# A nanobody at the surface of FliS

Our target is the flagellar secretion chaperone FliS from Vibrio.

Target sequence: MNSKFSKYRRNQLSELQGQSKFQLVARLYTEMIRRLERCEYLYSNKLSFTSNDFFKGKSESLGKVIQISQYLIETSDSSADEEISMLFIKMYSYIYQNAKLANNSLDADALRRAKAMAIKLPEVWETIPQDKRF

Starting nanobody, numbered sequentially along the chain: EVQLVESGGGLVQAGGFLRLSCELRGSTFDLSAMAWFRQAPGKEREFVAGMGRKTYYAEFVKGRFTISRDNAKSTVYLQMSSLKPEDTAIYFCARGVPSTSFFREELVAYWGRGTQVTVSS

Modelled complex:
């Protein structure tokens, strides 16, 4: 678990080191949302896929959401503003738990809940004064 | 797999008009987070027009271009009029994350391959 997450984290950070911290967070949010939308597409068009392609696509998409949300939880820094960081940790934890639930079952409600929360992240992030965003 | 398929580019004389189209394939999303960007030779890609909760236009476009959609065809349009030579660029269709009303490049989830618009003087 740690070696896979560490390799993912190192590779992602290496590719993104030339970007501001805001740009990194925005790209991670975008990737989570993209993967949740992909999973919704798979659910809505299940008959258009072989069973193997459907479950492989579901697991890959939700696996990425789980990995990113876990990374965001683990790397959240409360030193700048504890109330703001606790808000985002709660949002990330909600996404994490519902993505796990959706991945372990074909629970469309869990998928919908995870997506609804993930969509709020960029908007909430952009309302935070720039000096408090870290 | 989500694909954005642009069409409608071409060569046009200054003062002319074109309509660009972008079909969203492989998705059940609505068209509420769609945008057009452009990239002129040697320049950075820049926002042109976007459709979120409402429509947004770059300052250089104001009054000349109109973004619109046809949900039944899963297609977004950019109606371009009063074209100038400086509008010459590759125009890209973009799908942003659904929650934003601003189309930042970092929040673009999917890009089209682009369609060339060339405006002769």

Every structure and binding outcome here is a computational estimate, and none has been measured.

## CDR1, CDR2 and the edges of the CDR3 contact

Our first candidate, S32Y+T100S+V108I, ranks worse than the starting design. In the binder, S32 of CDR1 has no lasting contact, while T100 and V108 of CDR3 only graze the target, the former at P122 and E123 and the latter at T30. The candidate cannot be placed reliably on FliS, and such faint original contacts do not tell us why.

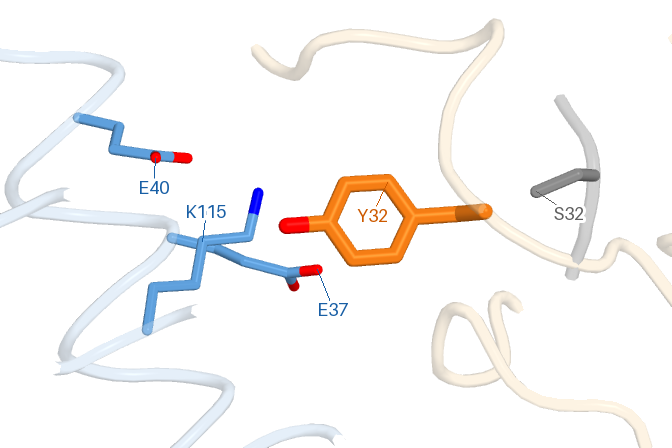
S32Y is overlaid on the starting pose near target E37, E40 and K115, with the old side chain gray, the new one orange and target residues blue. The close-ups each come from a single predicted structure, whose polar contacts are dashed; a bond that most other predictions lack is treated as absent in the text.

Next comes F102E+R104F, which scores below the start. The binder's F102 has no regular partner, but its R104 rests against the target's F22. Pairing aromatic rings there sounds reasonable, yet no dependable pose emerges. Both substitutions make CDR3 more negative, which may be unwelcome near the target's E126.

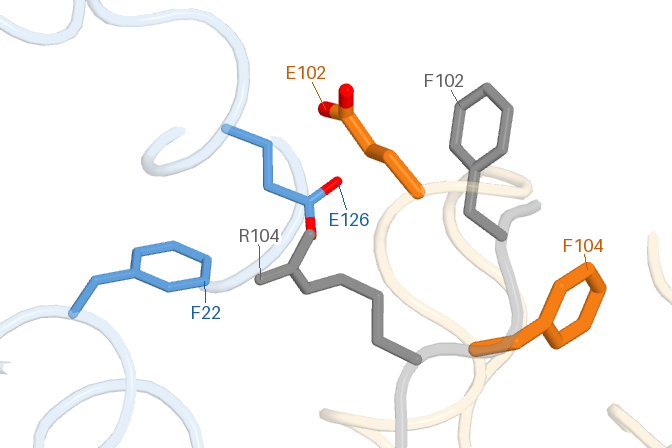
F102E+R104F is laid onto the starting pose beside target F22 and E126.

G26S+T28S+A109G is predicted to impair binding. In CDR1, G26 and T28 skim the target's Y41, with T28 also reaching its N45, and in CDR3, A109 brushes target T30 and R34. We get no trustworthy new contacts. Removing one glycine and adding another could change the shapes these loops prefer.

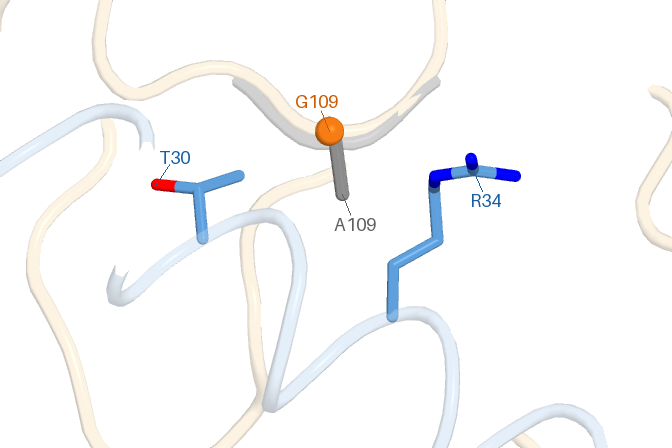
A109G appears on the starting pose with target T30 and R34.

With R53E+T100I, the result is inferior by the score. R53 in CDR2 forms a salt bridge with the target's E123, so reversing its charge plausibly turns attraction into repulsion. Isoleucine at binder position 100 also removes a hydroxyl near that same acid. The new pose is uncertain, and we cannot separate the effects.

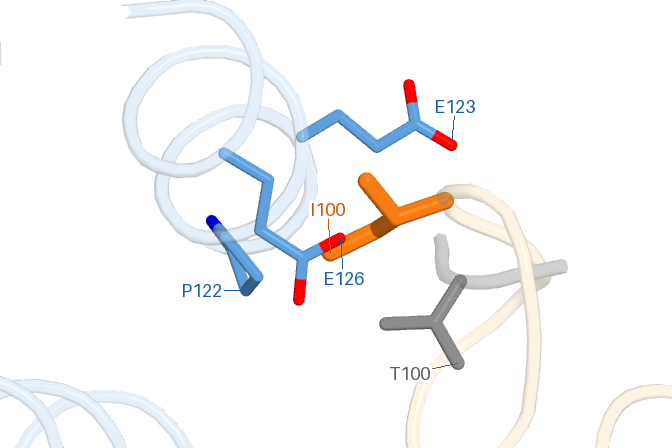
T100I is superimposed on the starting pose near target P122, E123 and E126.

## The end of CDR3 and the target's F22 to R34 stretch

Now take S27D+E106R+L107M, which ranks worse than the start. The binder's S27 hardly meets target Y41, but its E106 is well engaged: it hydrogen-bonds to target Q23, lies against Q23 and R27, and makes a backbone hydrogen bond with T30. Beside it, binder L107 leans on target A26 and P122. No convincing complex is predicted, perhaps because the new arginine would face the target's positive R27.

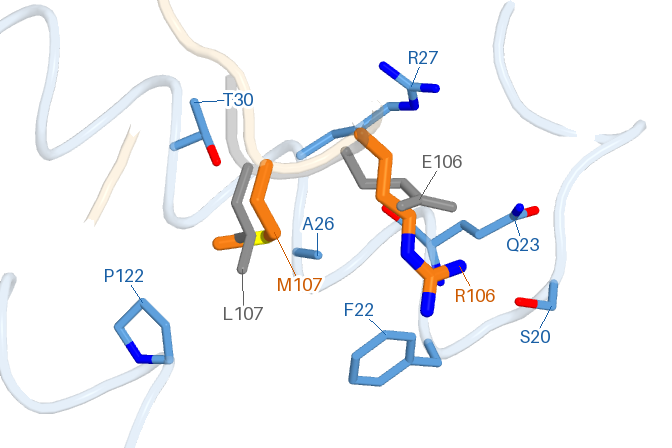
E106R+L107M is set on the starting pose among target residues including Q23, A26, R27, T30 and P122.

The pair R104K+Y110L scores below the starting design. Originally, binder R104 lies against target F22, and binder Y110 against target R34. Lysine keeps the charge and leucine stays hydrophobic, but each gives up a flat group suited to packing between arginine and an aromatic ring. That may matter, although we have no reliable pose to check.

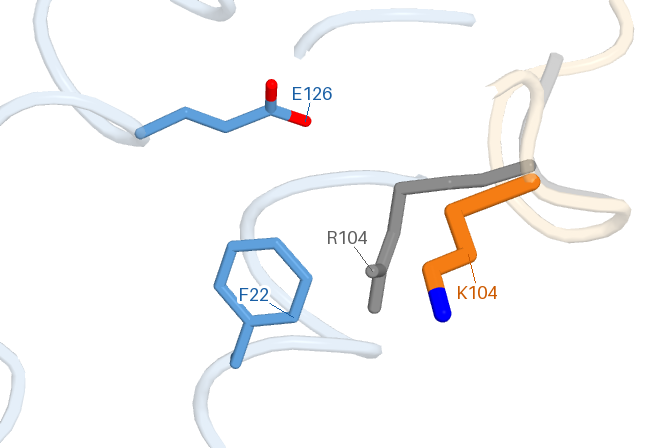
R104K is overlaid on the starting pose beside target F22 and E126.

For F29S+R104N, the prediction is impaired binding. F29 in CDR1 presses against the target's E37, and R104 in CDR3 against its F22. Both replacements are smaller and polar, so they may simply fall short of these partners. Where this candidate would sit remains unresolved.

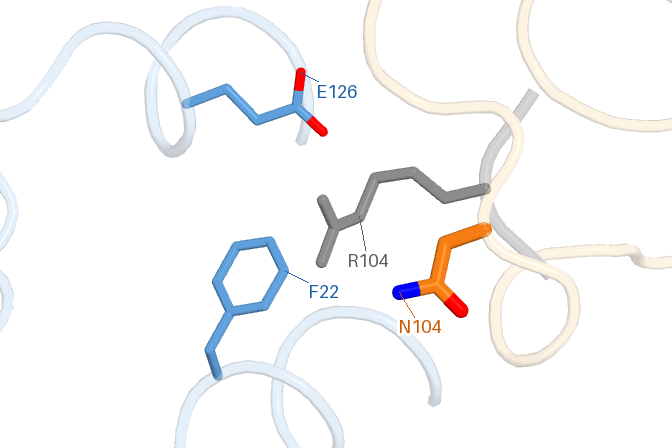
R104N is shown on the starting pose with target F22 and E126.

G26H+L107I is inferior to the start by the score. Binder G26 lies at the fringe, by target Y41, whereas binder L107 fits against target A26 and P122. Isoleucine branches closer to the backbone and might fit that surface less well, or histidine might strain CDR1. Without a settled pose, both explanations stay open.

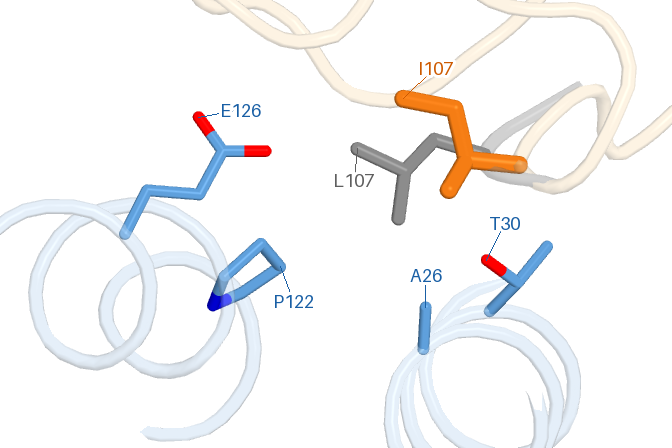
L107I is laid onto the starting pose near target A26, T30, P122 and E126.

## The beginning of CDR3 and the surface around target I33

Our next candidate, F29R+R95A+V97R, ranks worse than the start. The target's E37 originally has binder F29 against it and a salt bridge from binder R95, which alanine cannot supply. The binder's V97 covers target T30 and I33, a largely nonpolar spot that probably suits a long, charged side chain poorly. The model finds no clear placement for this candidate.

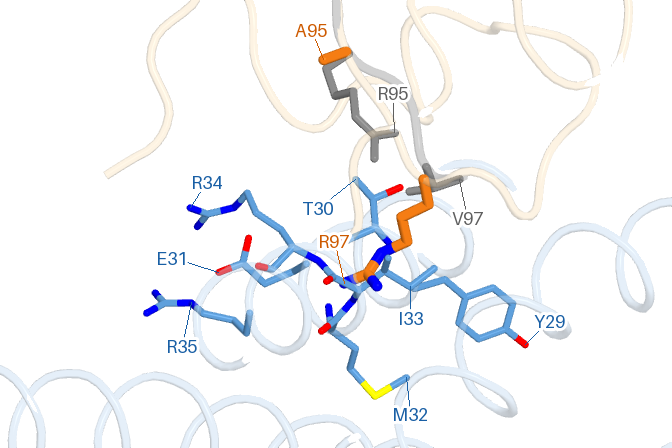
R95A+V97R is superimposed on the starting pose along target residues including T30, I33 and R34.

S27L+V97M+R104G is predicted to impair binding. Binder S27 only flanks target Y41, but methionine lengthens the side chain facing target T30 and I33, and glycine removes the one resting on target F22. Crowding and lost packing are both plausible, though the new arrangement is too uncertain to show either.

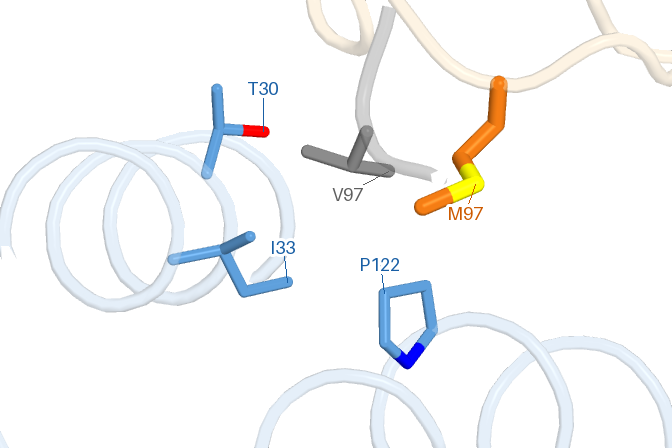
V97M appears on the starting pose with target T30, I33 and P122.

Then we have F29Y+S99N+Y110E, which scores below the start. The binder's S99 nestles against target I119 and hydrogen-bonds to its backbone, a close approach that asparagine may not reproduce. The other substitutions add a hydroxyl to the ring beside target E37 and remove the ring beside target R34. Glutamate could in principle pair with that arginine, but no credible pose supports it.

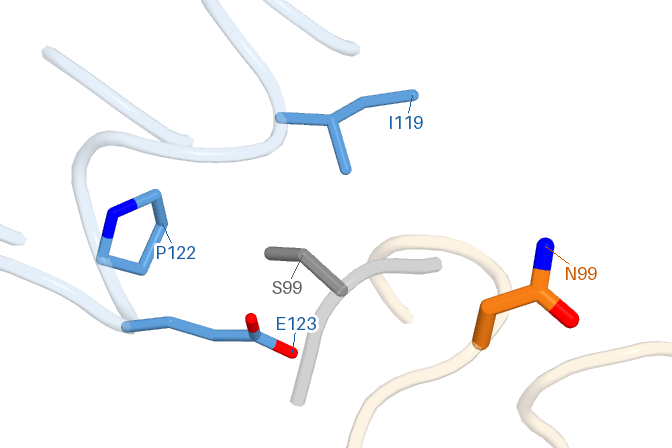
S99N is set on the starting pose beside target I119, P122 and E123.

V97Y+F102N+R104F comes out inferior by the score, so the starting nanobody remains the best design so far. Binder F102 has no persistent contact to lose, while binder R104 again gives way to phenylalanine beside target F22. With no firm pose, we can only note that arginine, methionine and tyrosine at binder position 97 all appear in losing candidates. Space over target T30 and I33 may be limited.

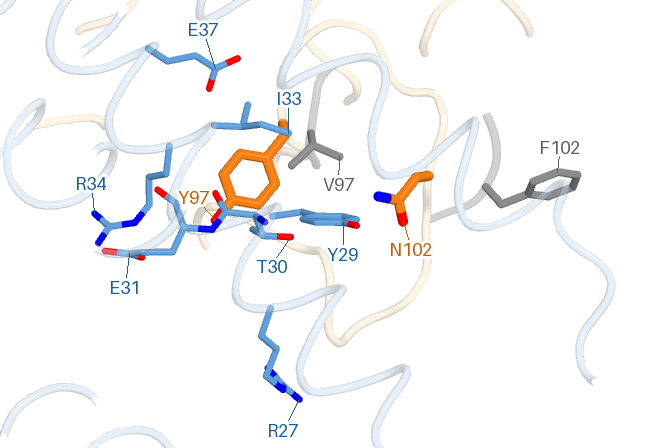
V97Y+F102N is overlaid on the starting pose near target residues including T30, I33, R34 and E37.

## Between the target's A26 and E126

Consider S32Y+L107Y, which ranks far better than the start and becomes the best design so far. Where binder S32 had no stable partner, Y32 lies against the target's E37 and hydrogen-bonds to it. Binder Y107 keeps leucine's packing with target A26 and P122, and extends to target E126 with both packing and a hydrogen bond. Tyrosine seems to suit this spot because its ring covers nonpolar surface while its hydroxyl reaches an acid.

The rest of CDR3 adjusts too. Its S101 gains hydrogen bonding to target E123, including through backbone, and its F102 settles on target P122, while its P98 leaves target E37. S32Y also appeared in our first, losing candidate, which points toward L107Y, but neither is tested alone. We carry both forward.

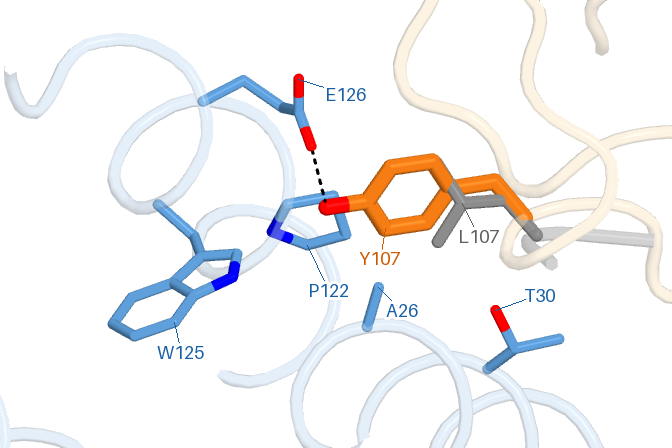
L107Y is shown with target A26, T30, P122, W125 and E126.

On that background, G96A+T100S+F102L is predicted to improve binding, and we keep all three substitutions. Binder position 96 has no consistent target contact before or after, and S100 grazes target E123 just as threonine did. Binder F102, by now against target P122, E123 and E126, becomes a leucine that retains P122 and E126.

Meanwhile, binder S101 loses its hydrogen bonding to target E123, and binder E106 loses a salt bridge it had with target R27. The contacts therefore do not explain the gain. Alanine might stiffen the loop, but that is conjecture.

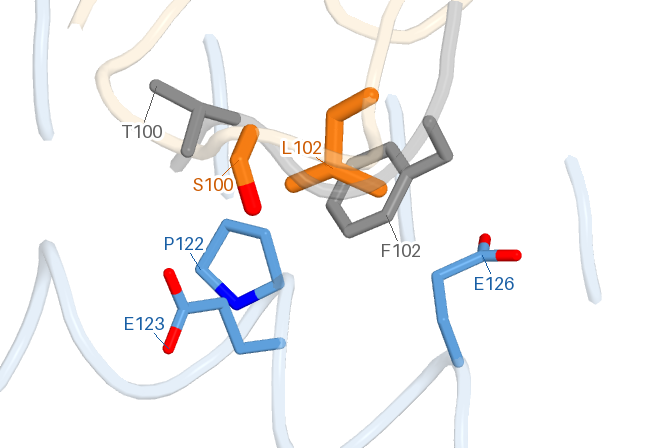
T100S+F102L is seen beside target P122, E123 and E126.

Y32D+E106M scores far below the best design so far. By this stage, binder Y32 no longer holds a steady contact, but aspartate would put negative charge near the target's E37. Binder E106 lies along target Q23, A26 and R27, with a hydrogen bond to Q23 and a backbone one to T30. Methionine lacks its carboxylate, as arginine did earlier, so that group may matter. The candidate has no reliable pose to settle the question.

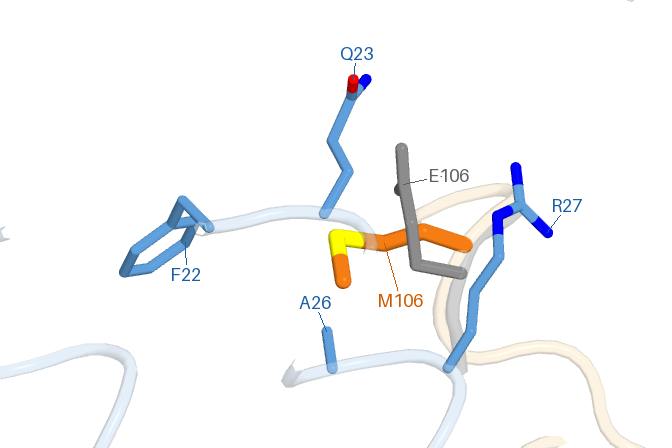
E106M is laid onto the earlier design's pose near target F22, Q23, A26 and R27.

## The loop bases and the middle of CDR3

We turn to A33S+V108I, which is superior by the score and becomes the best design so far. Neither alanine nor serine at binder position 33 engages the target consistently, and I108, like valine, only brushes target T30. Elsewhere, E1 of the binder's framework gains a salt bridge with target R38. A subtle shift in loop support or orientation could be responsible, since the substituted residues show no new contact themselves.

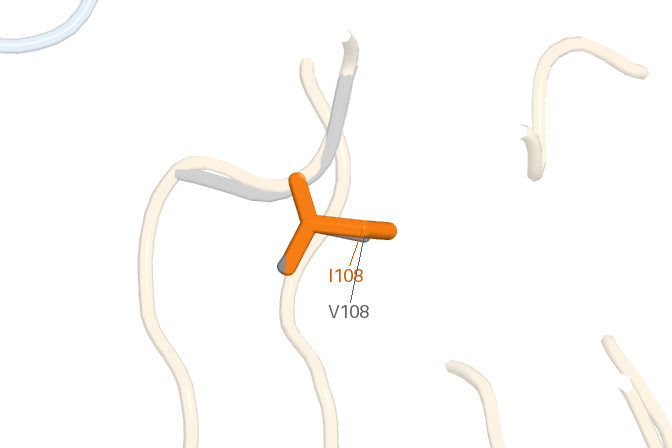
V108I is shown with no target residue near enough to draw.

R95K+S100E ranks far worse than that design. Binder R95 forms the salt bridge with target E37, and lysine preserves its charge but not its reach or hydrogen-bonding geometry. Binder S100 sits lightly by target E123, where a glutamate could be repelled. Either change might explain why no well-defined complex emerges.

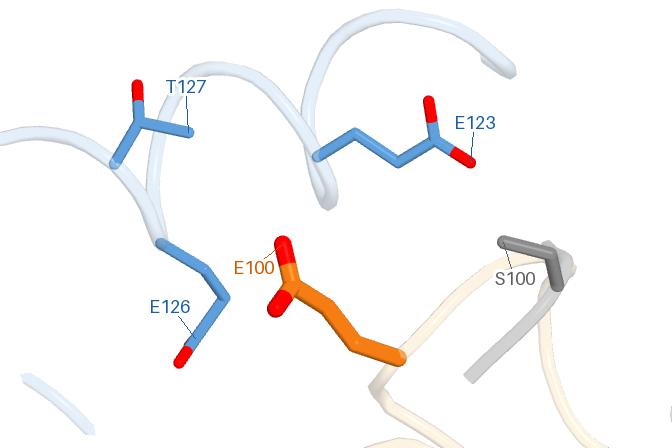
S100E is superimposed on the earlier design's pose beside target E123, E126 and T127.

P98V+Y107R is predicted to impair binding greatly relative to the best design so far. Binder P98 rests on target I119, and valine would release proline's constraint on the backbone. Binder Y107 spans target A26, P122 and E126 and hydrogen-bonds to the last. Arginine could pair with that acid but may replace the ring's packing poorly. The new contacts cannot be established.

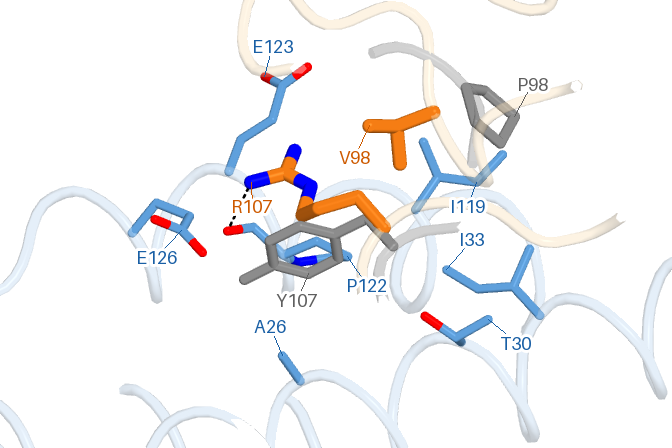
P98V+Y107R is set on the earlier design's pose among target residues including A26, I119, P122 and E126.

## The interface as a whole

The best design overall carries S32Y+A33S+G96A+T100S+F102L+L107Y+V108I. It ranks far better than the start, with moderate confidence in its predicted interface. Notice that it contains every substitution from our first, losing candidate: what a substitution is worth depends on its company.

Final sequence: EVQLVESGGGLVQAGGFLRLSCELRGSTFDLYSMAWFRQAPGKEREFVAGMGRKTYYAEFVKGRFTISRDNAKSTVYLQMSSLKPEDTAIYFCARAVPSSSLFREEYIAYWGRGTQVTVSS

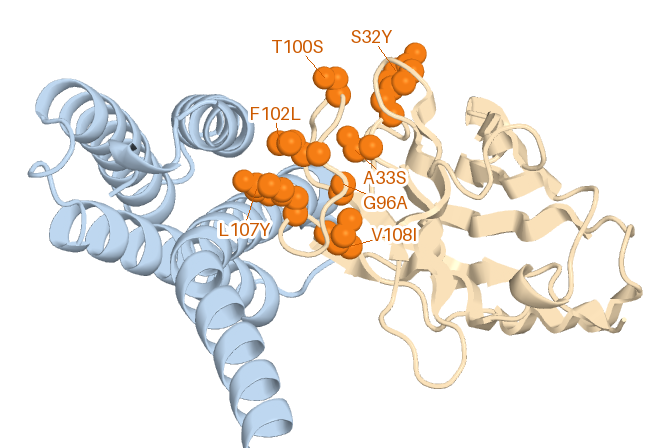
The final complex shows the target in pale blue and the binder in pale orange, with side chains that differ from the start as orange spheres.

So what does FliS want from a binder? The predictions favor an interface carried mostly by CDR3, with compact nonpolar side chains at its center: V97 on target T30 and I33, and P98 on target I119. They favor leucine at binder position 102, which in the final model meets target P122, E123 and E126, and tyrosine at 107, reaching from target A26 and P122 to E126. The binder's aromatic F29 and Y110 cover target E37 and R34, respectively.

Around that packing, the predictions favor complementary polar groups. Binder R95 pairs with target E37, binder E1 with target R38, and binder E106 lies along target Q23, A26 and R27. In the final model, binder R104 forms a salt bridge with target E126, and the small binder S99 hydrogen-bonds to target E123.

They disfavor bulk at binder position 97, new acids facing the target's E37, E123 or E126, and replacement of the binder's R95, R104 or E106. Because every candidate combines substitutions, take these as patterns in the predictions, with each position's own contribution still untested.